Engineer: The target is TsaB, the dimerization subunit of the tRNA threonylcarbamoyltransferase complex, from Planctomycetia: MIIWVRLSSPSMSSINFSNPRVCALRILAIETTERQGSIAISESGSLQYHHQLPADDRSAATLAPEIKAICAAYQWRLENIDRFAVTTGPGSFTGLRVGIVTTKTLGYALGKDVVGINTLDAIAIQSNHTGELEVVMDAQRNEVFSRRYLLEDGKPPTPLTDVSIIDDQIWAEQLPEGIKVTGPVLKKLQERLPSHVALENESNWAPRAESVALLAAIAEPIASPLELMPNYFRQSAAEEKHAQNKS

The starting binder is a 122-residue nanobody: EVQLVESGGRLVRTGGSLRLSCAASGRPLYGYTVGWFRQAPGKEREVVAAIFPLPDVTWHADFVKGRFTISRDNAKNTVYLQMNSLKPEDTAVYYCAASEYVSLDEDDYGYWGQGTQVTVSS

This is the structural model for those sequences.
Amino acid sequence: MIIWVRLSSPSMSSINFSNPRVCALRILAIETTERQGSIAISESGSLQYHHQLPADDRSAATLAPEIKAICAAYQWRLENIDRFAVTTGPGSFTGLRVGIVTTKTLGYALGKDVVGINTLDAIAIQSNHTGELEVVMDAQRNEVFSRRYLLEDGKPPTPLTDVSIIDDQIWAEQLPEGIKVTGPVLKKLQERLPSHVALENESNWAPRAESVALLAAIAEPIASPLELMPNYFRQSAAEEKHAQNKS
Amino acid sequence: EVQLVESGGRLVRTGGSLRLSCAASGRPLYGYTVGWFRQAPGKEREVVAAIFPLPDVTWHADFVKGRFTISRDNAKNTVYLQMNSLKPEDTAVYYCAASEYVSLDEDDYGYWGQGTQVTVSS
Repeated sequence: MIIWVRLSSPSMSSINFSNPRVCALRILAIETTERQGSIAISESGSLQYHHQLPADDRSAATLAPEIKAICAAYQWRLENIDRFAVTTGPGSFTGLRVGIVTTKTLGYALGKDVVGINTLDAIAIQSNHTGELEVVMDAQRNEVFSRRYLLEDGKPPTPLTDVSIIDDQIWAEQLPEGIKVTGPVLKKLQERLPSHVALENESNWAPRAESVALLAAIAEPIASPLELMPNYFRQSAAEEKHAQNKS
Repeated sequence: EVQLVESGGRLVRTGGSLRLSCAASGRPLYGYTVGWFRQAPGKEREVVAAIFPLPDVTWHADFVKGRFTISRDNAKNTVYLQMNSLKPEDTAVYYCAASEYVSLDEDDYGYWGQGTQVTVSS
């Protein structure tokens, strides 16, 4: 039995487990959907290390050295990792590609499980709010990706909606009174929101790899690492080009 | 910028052995994924083996597993492909390529050598 425990810290660093198999896992998690990504390692559901990547990361060249550094610092060998985890979307095309291709390739080359994590879910578990939470990310074209959750003590976040794409003005106008709002797009949208909403602490707006690692401990691994794919939640010219490059 | 030069391709008999070398200049290879690719006449180029910029992580295609071994000598800035138990089907131009990504996808490789011909006779 897995017990979801929300710790008093806004940064959830562990989940209490009653299932010994889940509690024994070594996980390396990658989050690269925002300009400043991160990596994390966890063992037995407990965060061991979280490292923010350089803010001006324009290439994949930084990710591998940082993975090497974290493994060396904690005397982990990559072959002893049980599960590689990554956010699979929504997120920027370039950021998703870097994280997914690294995770897919390591899982495949090492014969290890891989787990894809919804970016909005990773943001949701970072909140200490009780009640309804709206998680929102930039979807370009004056649109947002959004998903609404119910947060209850002792339970994982319960999605109340599917992931949707909606015009940012229409989205803001539809926000119920008393809802809490979070997500990295708030850096540009916060001044345009109705006065009746509450904002999450800014330190929790962006997804973090520690949240990816916590979710990955209880998630179902993908049947084969090579099946790991981004979820863009819509087709654009960039998304159509990406899908074509995969054939 | 990294520049790659393959060497070592030649004619060998079936069952023979050959070592290909990929020497790099400009930048150290230890920060890159280095892959060996091959292209036989009339066929698409395919990845044969890769060595990642991570400790002790290599990959070999199933069709060469047990026969080919990729390795890296950081002091010489060189990657090798040791090819044993060669078959006529291994006849191809072999390319060394480097990528900033941890990837086996040819499209992620931005730096390519000129290729070296390997011919395996009956």

Where does it sit?

Analyst: On a largely hydrophobic, helical surface. CDR2 covers target A64, I67, K68, L78 and parts of T105 to L110, while CDR3 lies along the target helix from R97 to Y108. Numbering is sequential along each chain, with no antibody scheme. The structures and effects on binding are a prediction model's presumably reasonable guesses, not measurements.

Engineer: Take G31D+Y101L. Binder G31 has no steady contact, and Y101 rests on target A60, V98 and V101. Does predicted binding rise?

Analyst: Yes, it rises, and this becomes the reference, the design that subsequent edits build on and are compared with. Binder L101 keeps the same partners, and D31 makes no steady contact. Leucine may suit that aliphatic patch better, but neither edit is tested alone.

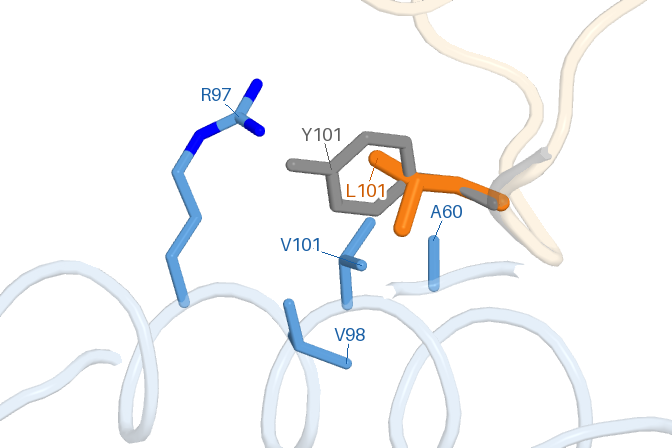
Y101L beside target A60, R97, V98 and V101, with the old side chain gray, the new one orange and target residues blue. Here and below, any dashes link polar atoms that lie close in one sampled model; the text goes by what most predictions agree on, which may be fewer bonds.

Engineer: Binder P53 only grazes target A64 and K68. Before I order P53Y, is it expected to hurt binding?

Analyst: Yes, predicted binding suffers, so proline stays. The tyrosine lies against target A64, P65 and K68. The added contact doesn't explain the loss, though a bulky ring may sit awkwardly against this helix.

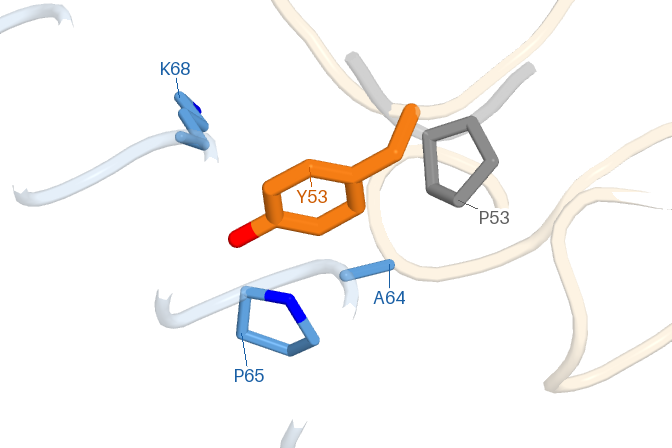
P53Y beside target A64, P65 and K68.

Engineer: Binder T58 brushes target A109, and D108 forms a salt bridge with target R97. Can T58Q+D108Y be regarded as beneficial?

Analyst: No, it is predicted to be detrimental, and the reference stands. The glutamine still brushes A109, while the tyrosine leans on target R97 and V101. Losing the charge pair is a plausible cause, but T58Q could contribute.

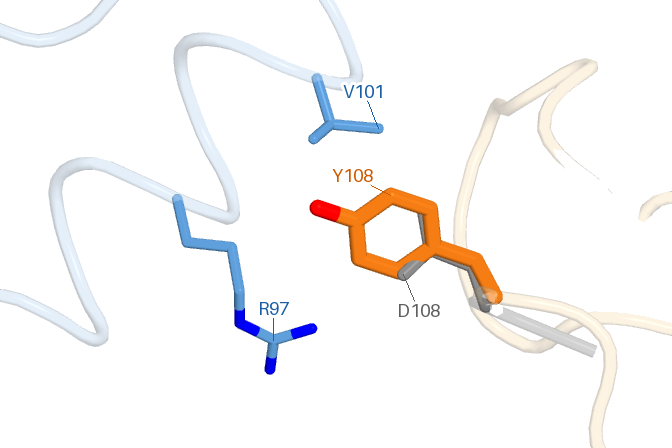
D108Y beside target R97 and V101.

Engineer: Binder V102 nestles against target T102, T105 and L106, with a backbone hydrogen bond to T105. Binder S103 skims target V101 and T105. What does V102S+S103V do to the strength of the complex?

Analyst: It greatly weakens the modelled complex and is dropped. No reliable pose emerges, so the new contacts are unknown. Small, polar serine may fill valine's hydrophobic niche poorly, although the edits can't be separated.

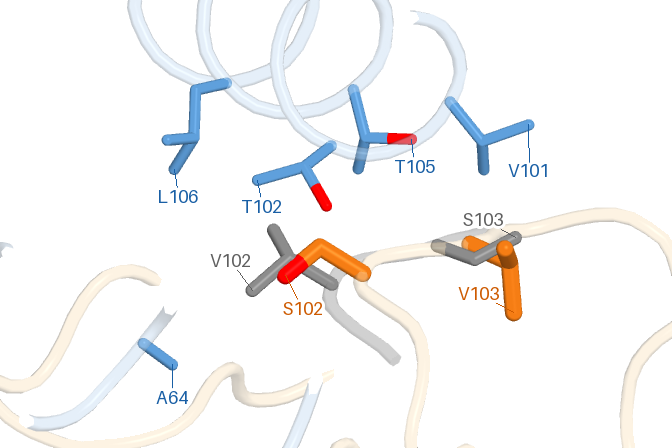
V102S+S103V with target A64, V101, T102, T105 and L106.

Engineer: Binder L54 touches target A64, I67, K68, L78 and L106. How's binding affected by L54V?

Analyst: It isn't, really, in the prediction, so leucine stays. Valine reaches only target I67 and L78, while binder D31 gains a salt bridge to target K68. That bridge may offset the lost packing, or the smaller hydrophobic contact may suffice.

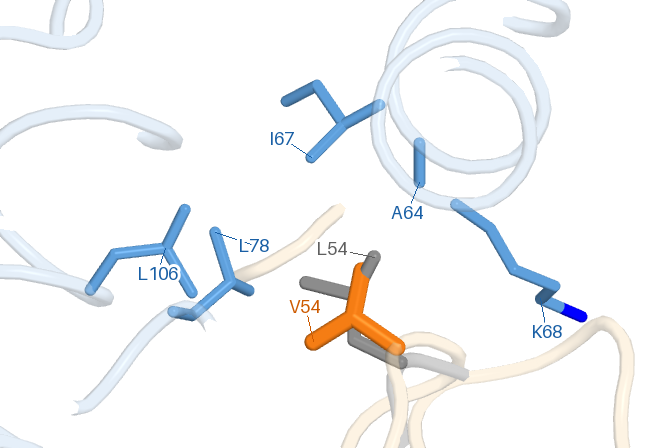
L54V among target A64, I67, K68, L78 and L106.

Engineer: Binder P28 has no steady partner, and P55 rests against target K68. Determine whether binding rises after P28T+P55F.

Analyst: No, predicted binding falls sharply, and both prolines stay. The binder can't be placed with confidence. Proline restricts the backbone, so either edit could disturb a loop, and phenylalanine might also crowd the target.

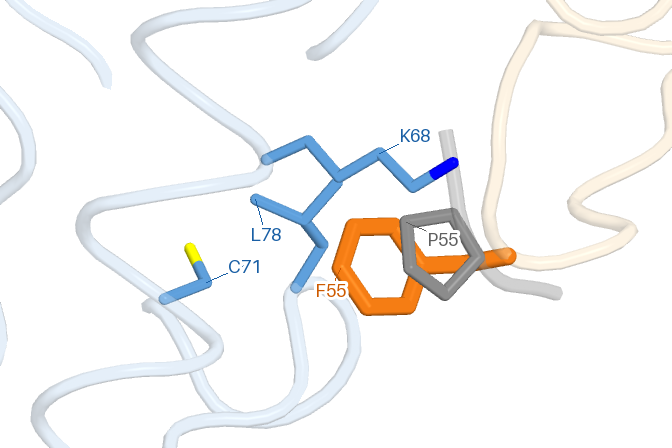
P55F laid onto the reference pose, near target K68, C71 and L78.

Engineer: Binder F52 lies on target T105 and A109, with P53 just reaching target A64 and K68. Does F52R+P53R hurt binding?

Analyst: Yes, computed binding suffers badly, and the reference holds. There is no dependable pose to inspect. Adjacent positive charges probably suit this mostly nonpolar surface poorly, especially near target K68.

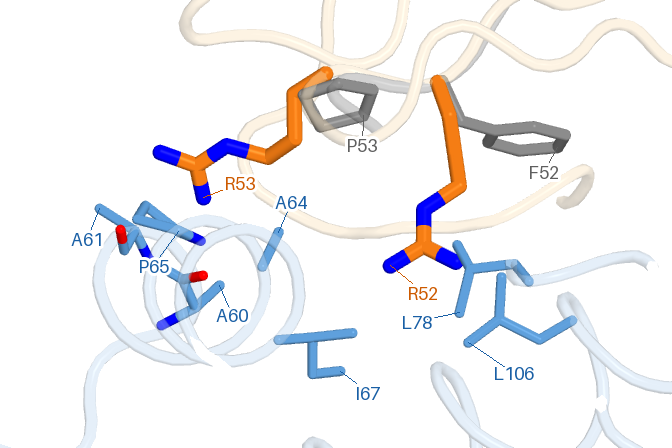
F52R+P53R laid onto the reference pose, near target A64, P65, I67, L78 and L106.

Engineer: Binder V57 contacts target L78 and L110, while E100 lightly touches target A60 and A61. Is V57W+E100Y beneficial for engaging the target?

Analyst: No, it is predicted to be strongly detrimental and is set aside. The pose is too uncertain to give contacts. Tryptophan may be too large for valine's place beside the leucines, but replacing the glutamate could matter too.

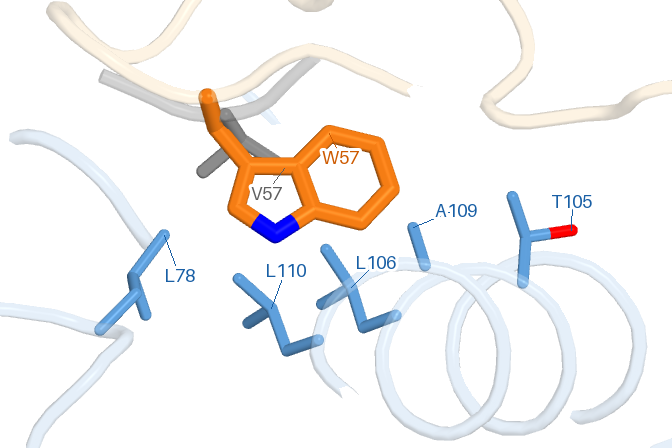
V57W laid onto the reference pose, near target L78, T105, L106, A109 and L110.

Engineer: Binder V102 sits against target T102, T105 and L106, and D108 pairs with target R97. What does V102G+D108G do to the complex?

Analyst: It weakens it in the model, so neither edit is kept. The binder adopts a different pose, where its G102 backbone hydrogen-bonds to target K104 and its G108 has no steady partner. Removing both side chains likely costs packing and charge pairing while loosening CDR3.

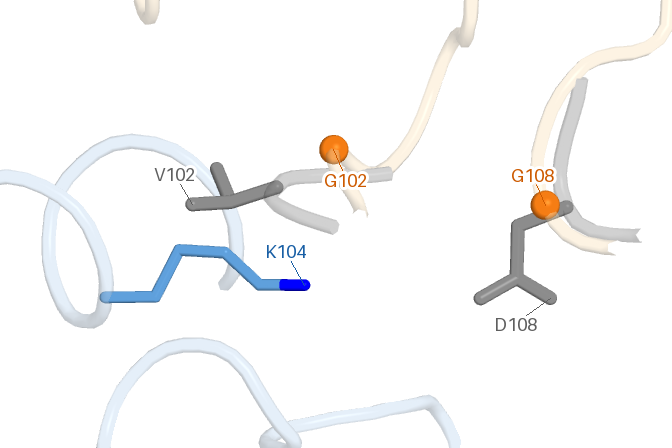
V102G+D108G near target K104, with the old binder laid onto the new pose.

Engineer: Binder V102 has those same partners, and S103 skims target V101 and T105. How's binding affected by V102F+S103F?

Analyst: Very negatively, by prediction, and the reference is unchanged. No trustworthy pose results. Two neighbouring rings may not fit where CDR3 runs close to the helix, though either could be responsible.

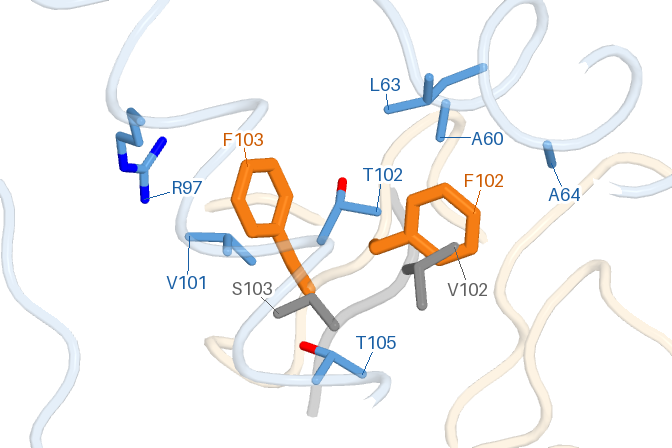
V102F+S103F with target A60, L63, A64, R97, V101, T102 and T105.

Engineer: Back to binder P53, which grazes target A64 and K68. Does binding rise after P53M?

Analyst: Yes, predicted binding rises, and P53M joins the reference. Methionine settles on target A64, and binder D56 gains a salt bridge to target R77. A flexible nonpolar chain may adapt to this surface better than proline or tyrosine.

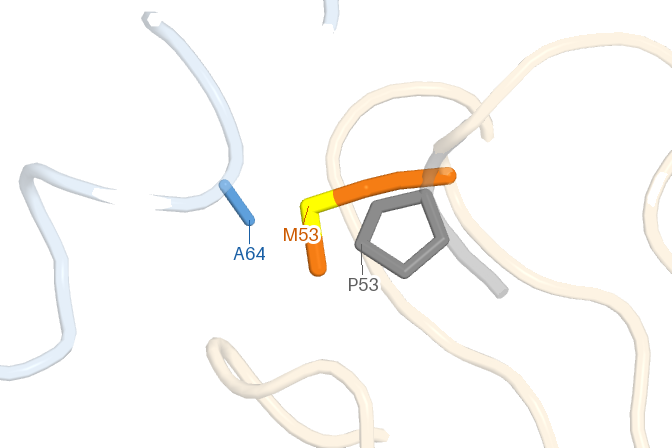
P53M beside target A64.

Engineer: Binder L54 now touches target I67, K68, L78 and L106, and S103 still skims target V101 and T105. Before I order L54V+S103T, does it hurt binding?

Analyst: No, it is actually predicted to help, and both edits are carried forward. Valine keeps target I67 and L78, and threonine touches as lightly as serine. Binder M53 extends to target P65, while the bridge from binder D56 to target R77 disappears. Since L54V alone is neutral beside P53, the gain may come from threonine, or from valine accommodating the neighbouring methionine.

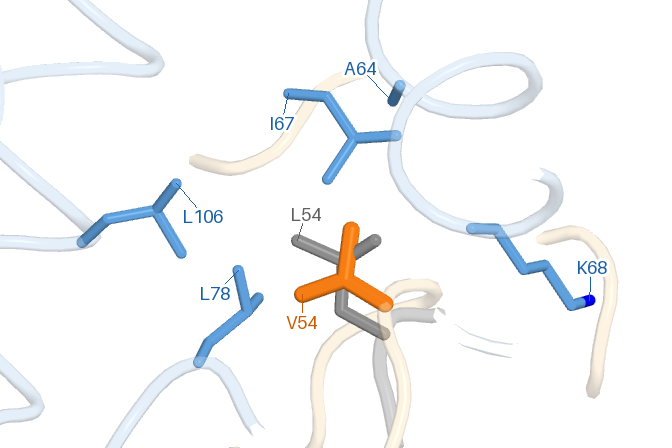
L54V with target A64, I67, K68, L78 and L106.

Engineer: Binder V102 still meets target T102, T105 and L106, and D108 bridges to target R97. Can V102I+D108W be regarded as beneficial?

Analyst: No, its predicted effect is inconsequential, and it isn't kept. Isoleucine retains valine's contacts and backbone hydrogen bond, adding target A64. Tryptophan trades the salt bridge for packing against target R97, V98 and V101. Binder V54 also takes over from P55 against target K68. Extra packing may roughly balance the lost charge pair.

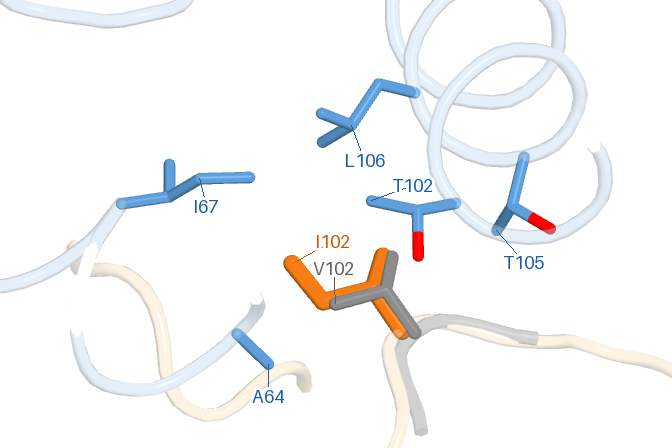
V102I among target A64, I67, T102, T105 and L106.

Engineer: Binder V54 rests on target I67 and L78, and D107 has no lasting contact. Determine whether binding rises after V54Q+D107Y.

Analyst: No, modelled binding falls steeply, and the reference stands. Glutamine merely grazes target K68, and the tyrosine finds no steady partner. Binder M53 loses target P65 and gains K68, while binder Y30 loses its packing and backbone hydrogen bond to that lysine. A polar amide probably suits the hydrophobic patch poorly, though D107Y may share the blame.

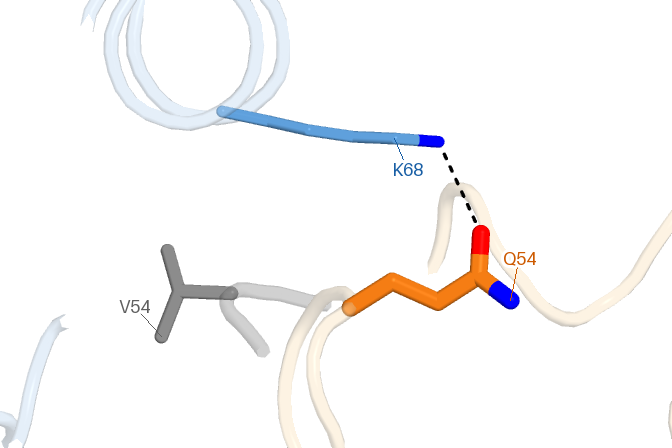
V54Q near target K68, with the old binder laid onto the new pose.

Engineer: In the reference, binder Y30 has both those contacts with target K68, and M53 covers target A64 and P65. How's binding affected by Y30W+M53Y?

Analyst: Negatively, with a large predicted loss, so the pair is dropped. Tryptophan hardly reaches target K68, and the hydrogen bond is gone. Tyrosine keeps methionine's partners, and binder V54 adds target A64. The looser hold on the lysine may matter, as may a ring at binder position 53, which also fares poorly in P53Y.

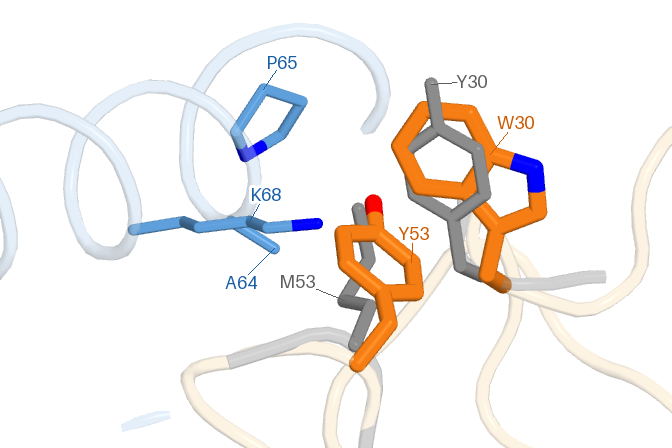
Y30W+M53Y beside target A64, P65 and K68.

Engineer: Which design ranks best overall?

Analyst: The one carrying G31D+P53M+L54V+Y101L+S103T, which has a confidently modelled interface and is predicted to bind far better than the start: EVQLVESGGRLVRTGGSLRLSCAASGRPLYDYTVGWFRQAPGKEREVVAAIFMVPDVTWHADFVKGRFTISRDNAKNTVYLQMNSLKPEDTAVYYCAASELVTLDEDDYGYWGQGTQVTVSS

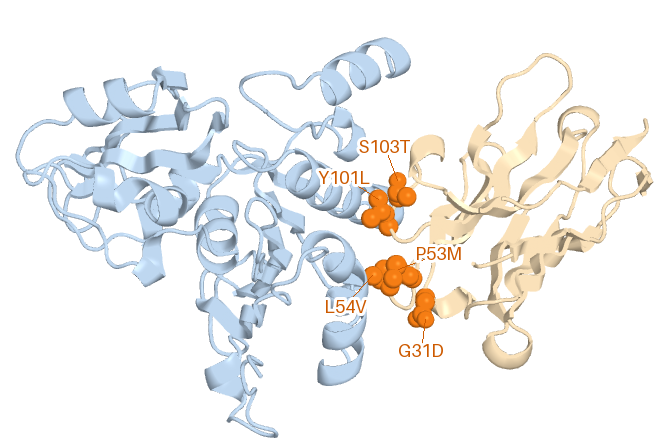
The whole final complex, with the target pale blue, the binder pale orange and side chains that differ from the start as orange spheres.

Engineer: So what does this target want from a binder?

Analyst: The predictions favor a hydrophobic core with modestly sized side chains: flexible M53 on target A64 and P65, valine or leucine at binder 54 on target I67 and L78, V57 on target L78 and L110, and L101 on target V98. Binder 102 suits valine, or perhaps isoleucine, with its backbone bonded to target T105. Binder F52, W59 and L104 cover target T105, Y108 and A109, although W59 and L104 are never varied.

Around that core, the favored design meets positive charges with aspartates. Binder D105 and D108 pair with target R97, and binder D31 pairs with target K68, which binder Y30 and P55 also hold.

The predictions disfavor variants that put polar or charged residues into the core, strip binder 102 to glycine, or introduce aromatic rings at binder 53, 55, 57 or 102. Most of those warnings rest on paired edits, so blame on any one position is tentative. Fit appears to matter more than added contact.